# Substitutions in a nanobody against a Pseudomonas lyase

A glutamate on a helix stood out as the only acidic residue in a site otherwise made up largely of leucines, serines and other uncharged residues, with a phenylalanine and a lysine on a second helical stretch. The site belonged to a lactoylglutathione lyase-like lyase from Pseudomonas, and the binder was a 114-residue nanobody.

Target sequence: MIGYVMIGSNDIKKSRRFYDPLMKFLGAAPKATASDERVAYVPAGGSPVLALTRPYNGEPASAGNGTMIALPVASRSLVEEAYALVLSLGAVDDGAPGVRSDGVNSFYSCYFRDTVGNKLCICHFG

Starting nanobody: DVQLQESGGGLVQAGGSLRLSCAASGSIDSFAIVGWWRQAPGKEREFVARIAANGITNLADSVKGRFTISIDSAENTLALQMNRLKPEDTAVYYCFAIQGRRYWGQGTQVTVSS

All structures and changes in binding described here were computed, and none was measured at the bench. Residues are numbered sequentially along each chain, not by an antibody scheme.

At the start, the glutamate, E81, formed salt bridges with the nanobody's R50 and R102 and lay against its F96 and I98. The target's F25 was met by A32, I33 and I98, and its backbone hydrogen-bonded to that of G100. The nanobody's D29 and S30 made backbone hydrogen bonds to target K24, while I56 rested on target S88. Each trial was built on the running best and compared with it.

## Trial 1: R50Y

With R50Y in CDR2, predicted binding was far weaker. The arginine had lain against the target's E81 and formed a salt bridge with it, whereas the tyrosine variant could not be placed reliably on the target. Tyrosine can donate a hydrogen bond but carries no positive charge, so losing the ion pair was a plausible cause. The starting design remained the running best.

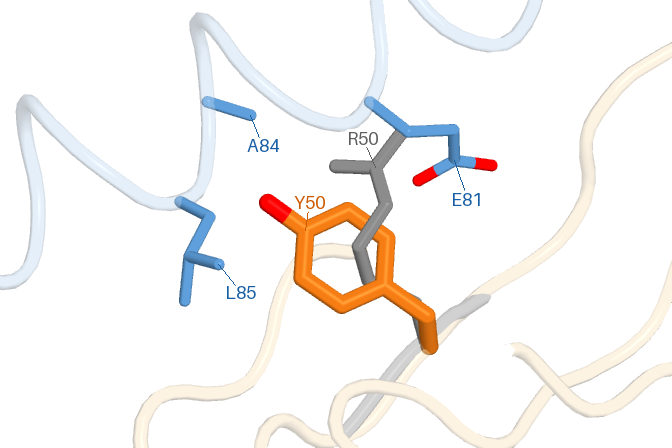
R50Y laid onto the earlier pose near target E81, A84 and L85, with the old side chain gray, the new one orange and target residues blue. The close-ups each come from a single predicted structure, whose polar contacts are dashed; the text counts only contacts that most of the models share.

## Trial 2: S30D/F96Y

Combining S30D in CDR1 with F96Y in CDR3 gave a design that ranked better. Y96 kept the phenylalanine's packing against the target's E81 and added a hydrogen bond to it, a natural pairing of hydroxyl and carboxylate. D30 only brushed target K24, where serine had made a backbone hydrogen bond. Elsewhere, the nanobody's N54 gained contact with target L89, and R102 stopped packing against E81.

The tyrosine's hydrogen bond was an attractive explanation, but neither substitution was tested alone. Both were carried forward.

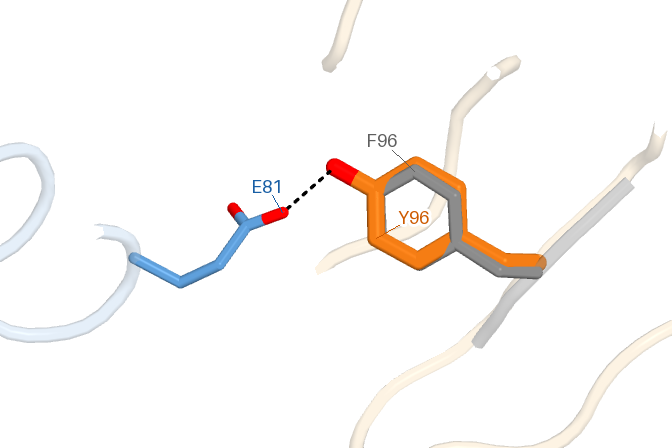
F96Y beside the target's E81.

## Trial 3: G100L

The CDR3 variant G100L was expected to be a weaker binder. Leucine preserved the backbone hydrogen bond to the target's F25 but added no contact of its own, and the nanobody's R102 came away from target L78. Glycine allows backbone angles and close approaches that other residues do not, so a side chain here may have shifted the loop. G100 stayed.

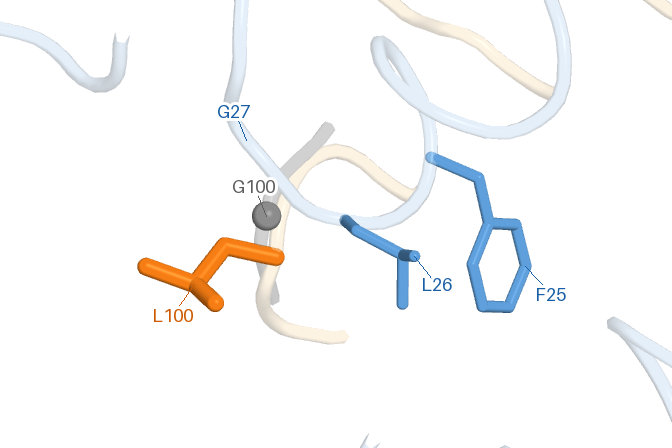
G100L with target F25, L26 and G27.

## Trial 4: I33R

I33R, in CDR1, ranked far worse. Isoleucine had sat against the ring of the target's F25, and with arginine there was no dependable model of the complex. A long, charged side chain probably fitted poorly in this close, largely nonpolar space, even with the target's E81 nearby. The substitution was dropped.

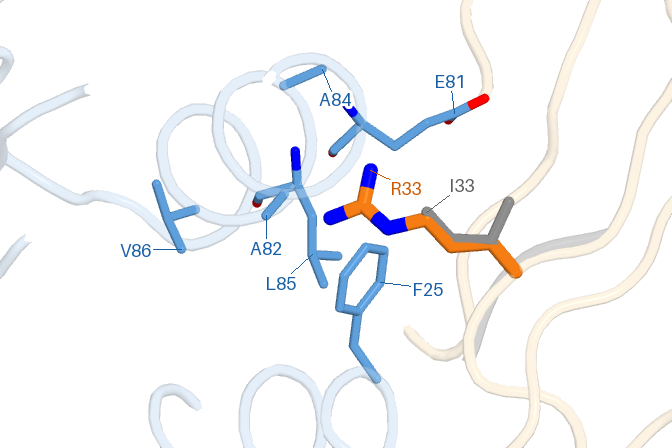
I33R laid onto the earlier pose among target F25, E81, A82, A84, L85 and V86.

## Trial 5: I98R

Predicted binding fell sharply with I98R in CDR3. I98 had spanned the site's two helical stretches, touching the target's F25 on one and L78 and E81 on the other. The arginine variant had no trustworthy placement, so its contacts could not be read. It seemed likely that the space suited a compact hydrophobic side chain better than a long, charged one. I98 was kept.

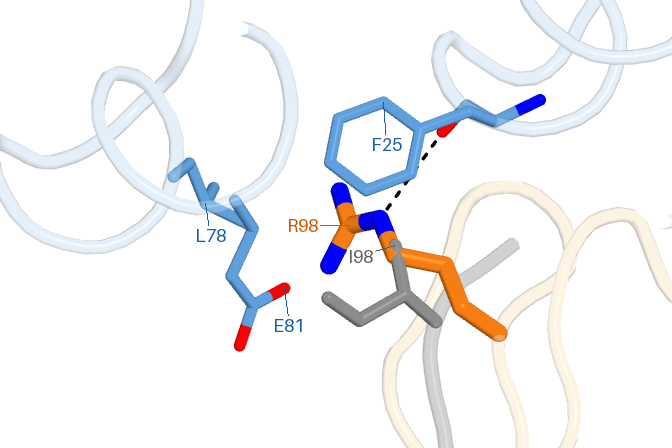
I98R with target F25, L78 and E81.

## Trial 6: I98M

I98M, at the same position, also ranked worse, though by less than the arginine variant. Methionine still reached the target's F25 but no longer lay against L78 or E81, and the nanobody's R50 lost its salt bridge to E81. New contacts, from I33 to target L85 and from A53 to target P21, evidently did not compensate.

Because methionine is hydrophobic too, the result suggested that isoleucine's branched shape mattered as well as its chemistry. The running best was unchanged.

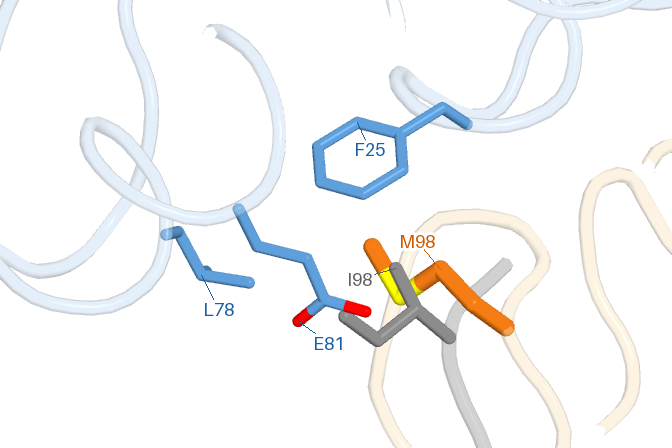
I98M with target F25, L78 and E81.

## Trial 7: Q99R

With Q99R in CDR3, the nanobody was expected to be a stronger binder. Glutamine and arginine alike only grazed the target's K24, F25 and G27. The new contact lay elsewhere, between the nanobody's I33 and target E81. A small adjustment of the pose was possible, but the contacts did not really explain the gain. R99 joined the running best.

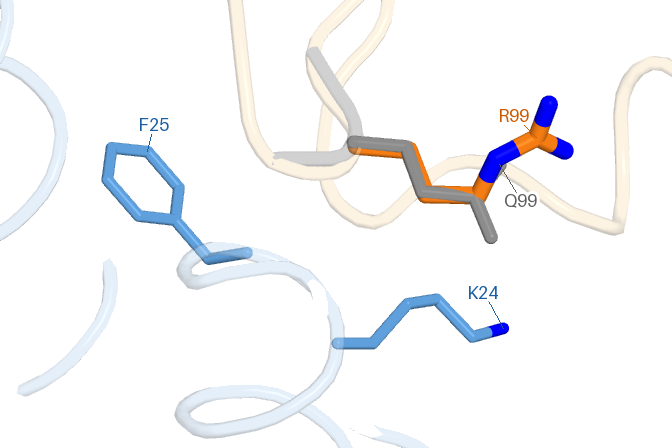
Q99R near target K24 and F25.

## Trial 8: F31V/Y96H

Pairing F31V in CDR1 with Y96H in CDR3 made predicted binding much weaker. H96 hardly reached the target's E81, giving up both the packing and the hydrogen bond of tyrosine. V31 had no consistent target contact, where phenylalanine had lightly touched K24. The nanobody's I33 also left E81, while R102 regained packing there and A53 met target P21.

Histidine's shorter reach could have accounted for the loss, but F31 might also have supported the shape of CDR1, and the two effects could not be separated. Neither substitution was kept.

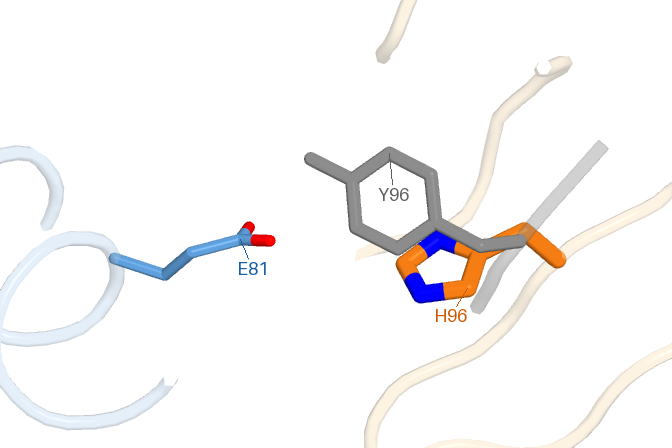
Y96H beside the target's E81.

## Trial 9: G100F

G100F ranked far worse than the running best. The backbone hydrogen bond to the target's F25 survived, and the new ring settled against target L26. However, the nanobody's R102 lost both its hydrogen bond to target S77 and its packing against L78. As with leucine, making room for a side chain appeared to disturb the neighboring part of CDR3, and glycine was retained.

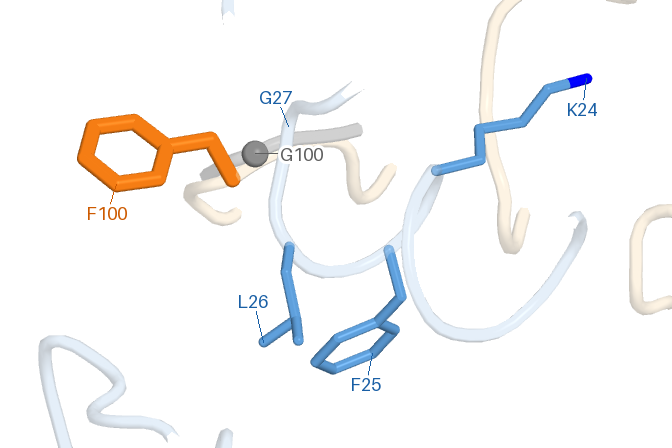
G100F with target K24, F25, L26 and G27.

## Trial 10: N54V/I56Y

The CDR2 pair N54V/I56Y left predicted binding about the same. Valine kept the contact with the target's L89 but could not reproduce asparagine's hydrogen bond to the backbone of S88. Tyrosine lay against S88 as isoleucine had. This edge of the interface seemed tolerant, although a gain at one position could have hidden a loss at the other. The pair was not adopted.

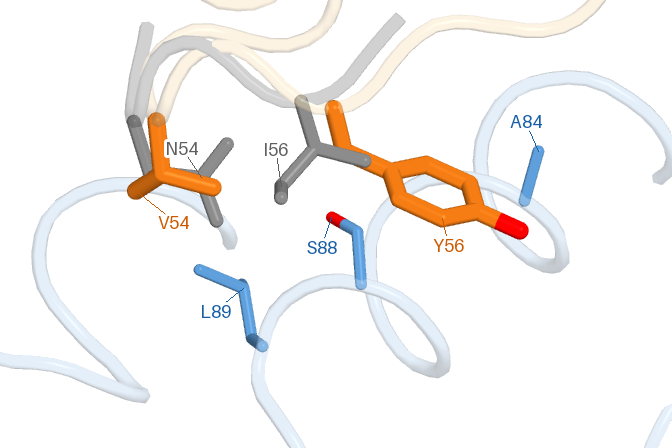
N54V and I56Y with target A84, S88 and L89.

## Trial 11: T57I/R102E

A design with T57I in CDR2 and R102E in CDR3 was expected to be a weaker binder. Position 57 made no lasting contact with the target in either form. E102 kept arginine's hydrogen bond to target S77 and its packing against L78, while the nanobody's I33 lost contact with target E81.

Placing a negative charge near E81 may have been unfavorable, though an indirect effect of T57I could not be excluded. Both substitutions were discarded.

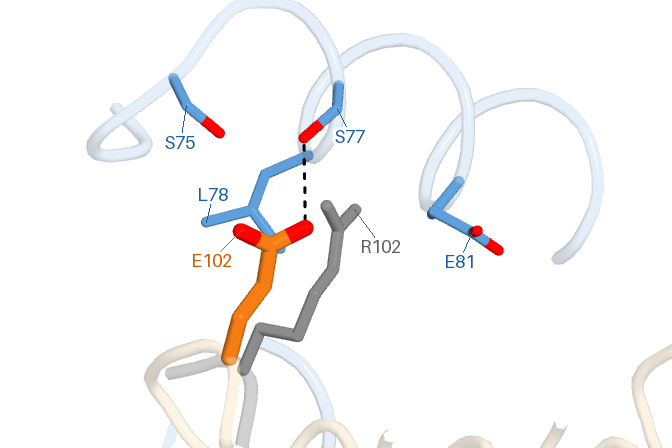
R102E with target S75, S77, L78 and E81.

## Trial 12: I56V/R102K

I56V in CDR2, together with R102K, ranked about level with the running best. The smaller valine still rested on the target's S88. Lysine maintained the contacts with target S77 and L78 and formed a salt bridge to E81, which brought no net gain in this pair. Either basic residue therefore seemed acceptable at position 102. I56 and R102 stayed in place.

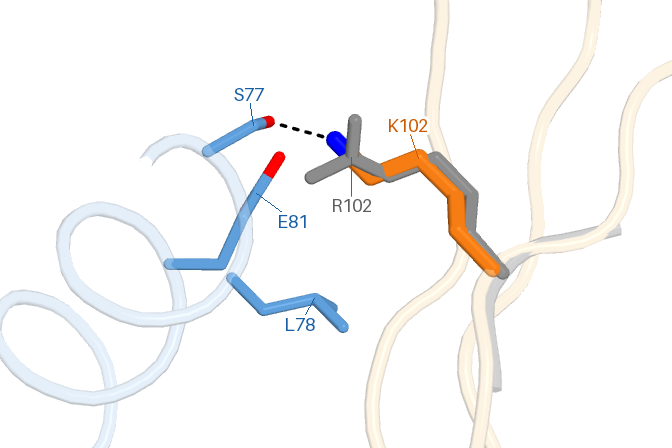
R102K with target S77, L78 and E81.

## Trial 13: I98F

Predicted binding was far weaker with I98F. Isoleucine had fitted among the target's F25, L78 and E81, but the phenylalanine variant yielded no credible arrangement of the complex. The rigid ring was probably too bulky for that space. Taken with arginine and methionine, this pointed to a close requirement for shape, and I98 remained.

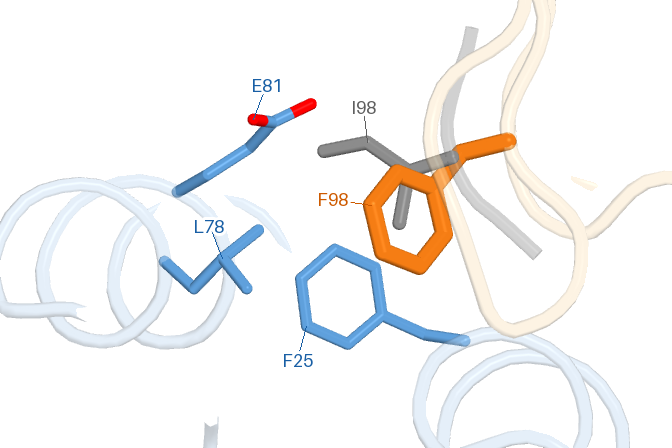
I98F with target F25, L78 and E81.

## Trial 14: G100T

The G100T variant was expected to be a much weaker binder. Its backbone still hydrogen-bonded to the target's F25, but the nanobody's R102 again left target L78, and N54 lost its hydrogen bond to the backbone of target S88. Threonine is fairly small, so the difficulty at this position apparently went beyond large side chains. It was not carried forward.

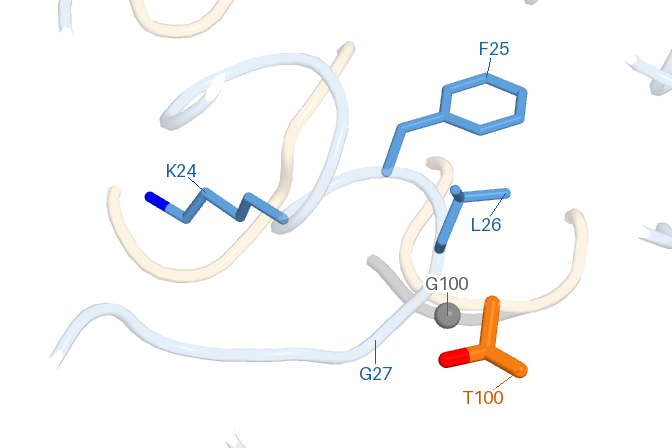
G100T with target K24, F25, L26 and G27.

## Trial 15: G100D

G100D likewise ranked far worse. Aspartate held the backbone hydrogen bond to the target's F25 but formed no salt bridge with the nearby K24. The nanobody's I33 separated from target E81, and R102 from L78.

Aliphatic, aromatic, polar and acidic replacements had now all cost R102 its contact with L78. That pattern suggested the loop relied on glycine's flexibility or lack of a side chain, and G100 was kept.

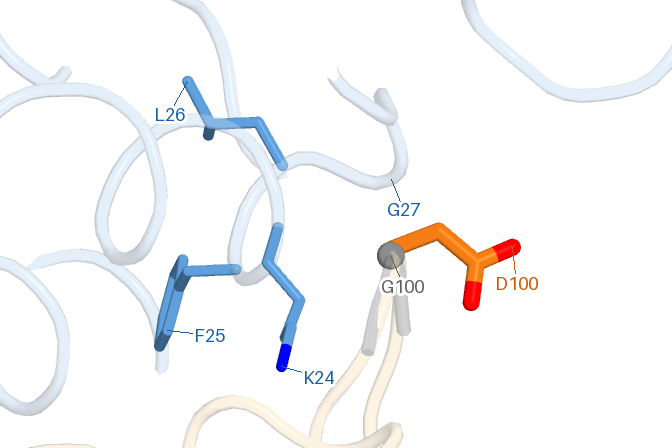
G100D with target K24, F25, L26 and G27.

## Trial 16: A52F

With A52F in CDR2, predicted binding was far stronger. Alanine had scarcely reached the target's L85 and S88, whereas phenylalanine lay against A84, L85 and S88 along one face of the helix. The ring probably covered a largely nonpolar surface that the methyl group had left unfilled. The nanobody's G100 also gained a backbone hydrogen bond with target K24, while N54 lost its packing against L89. This variant became the running best.

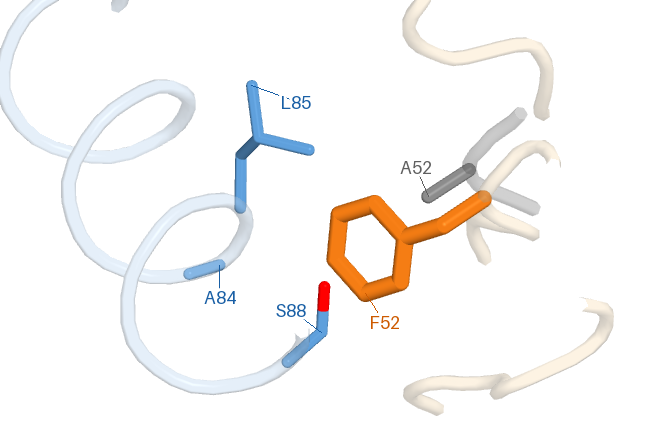
A52F with target A84, L85 and S88.

## Trial 17: F52L/R99Q

F52L, combined with the reversion R99Q, was expected to bind about as well as the running best. Leucine covered the same target residues, A84, L85 and S88, and glutamine lay against target K24 as arginine by now did. The nanobody's R50 moved its packing from target A84 to E81. A53 gained a backbone hydrogen bond to S88 and contact with L89, while N54 lost its bond to S88.

The result suggested that position 52 needed hydrophobic bulk more than an aromatic ring, and that R99 might be dispensable in this setting. Neither substitution was isolated, and neither was adopted.

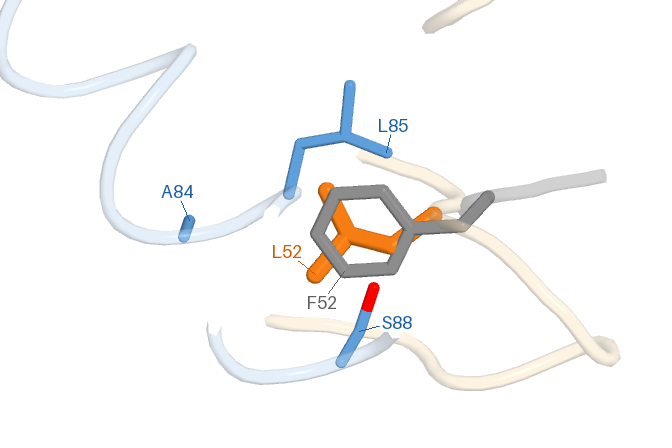
F52L with target A84, L85 and S88.

## Trial 18: I33T

I33T in CDR1 ranked much the same as the running best. Isoleucine had lain against the target's F25 and E81, and threonine only skimmed them. That packing thus seemed to contribute little in this design. Given the earlier arginine result, the position appeared to accept a small branched residue, even a polar one, but not a long, charged one. I33 was retained.

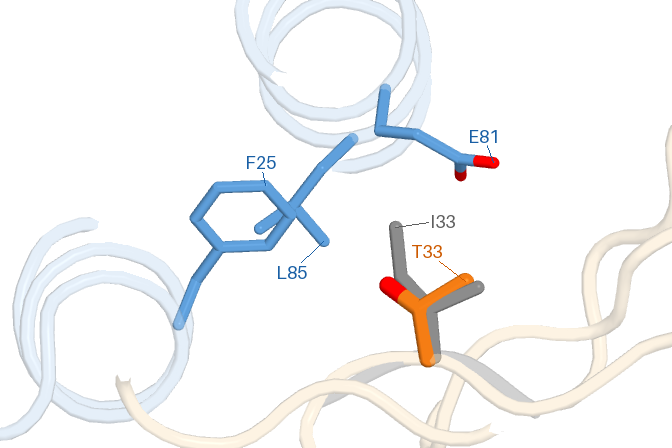
I33T with target F25, E81 and L85.

## The resulting design

The overall best was the design from trial 16, carrying S30D/A52F/F96Y/Q99R. It ranked far better than the start, and its interface was predicted with confidence.

Final nanobody: DVQLQESGGGLVQAGGSLRLSCAASGSIDDFAIVGWWRQAPGKEREFVARIFANGITNLADSVKGRFTISIDSAENTLALQMNRLKPEDTAVYYCYAIRGRRYWGQGTQVTVSS

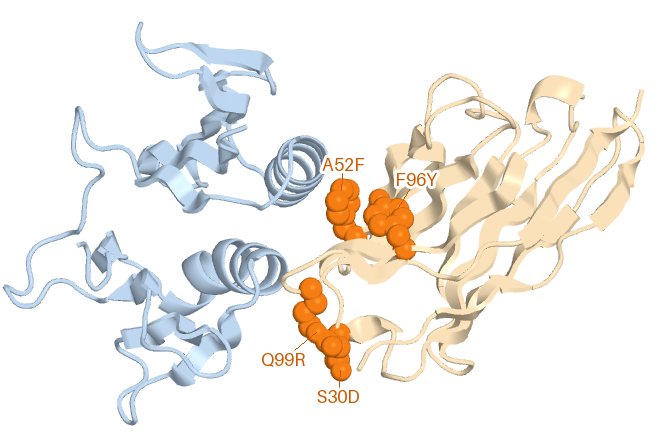
The whole final complex, with the target pale blue, the nanobody pale orange and the side chains that differ from the start shown as orange spheres.

## What the predictions favored at this site

Around the target's E81, the predictions favored a salt bridge from the nanobody's R50 and a hydrogen bond from Y96, although tyrosine's contribution was never isolated. Between target F25 and E81, they favored the compact, branched I98. Glycine was preferred at position 100, where the nanobody's backbone bonded to that of target K24 and F25. The large predicted gain came from hydrophobic bulk at position 52, over target A84, L85 and S88, supplied by phenylalanine and possibly equally well by leucine.

The nanobody's other positions allowed more latitude. Position 33 took isoleucine or threonine. In paired substitutions, position 102 took arginine or lysine beside target S77 and L78, and positions 54 and 56 tolerated change. Arginine at 99 helped when introduced, for no clear structural reason.

The predictions argued against giving up R50 for tyrosine, putting arginine at 33, replacing I98 with a longer or bulkier residue, or adding a side chain at 100. Less certainly, since each came with a second substitution, they also disfavored histidine at 96 and an acidic residue at 102.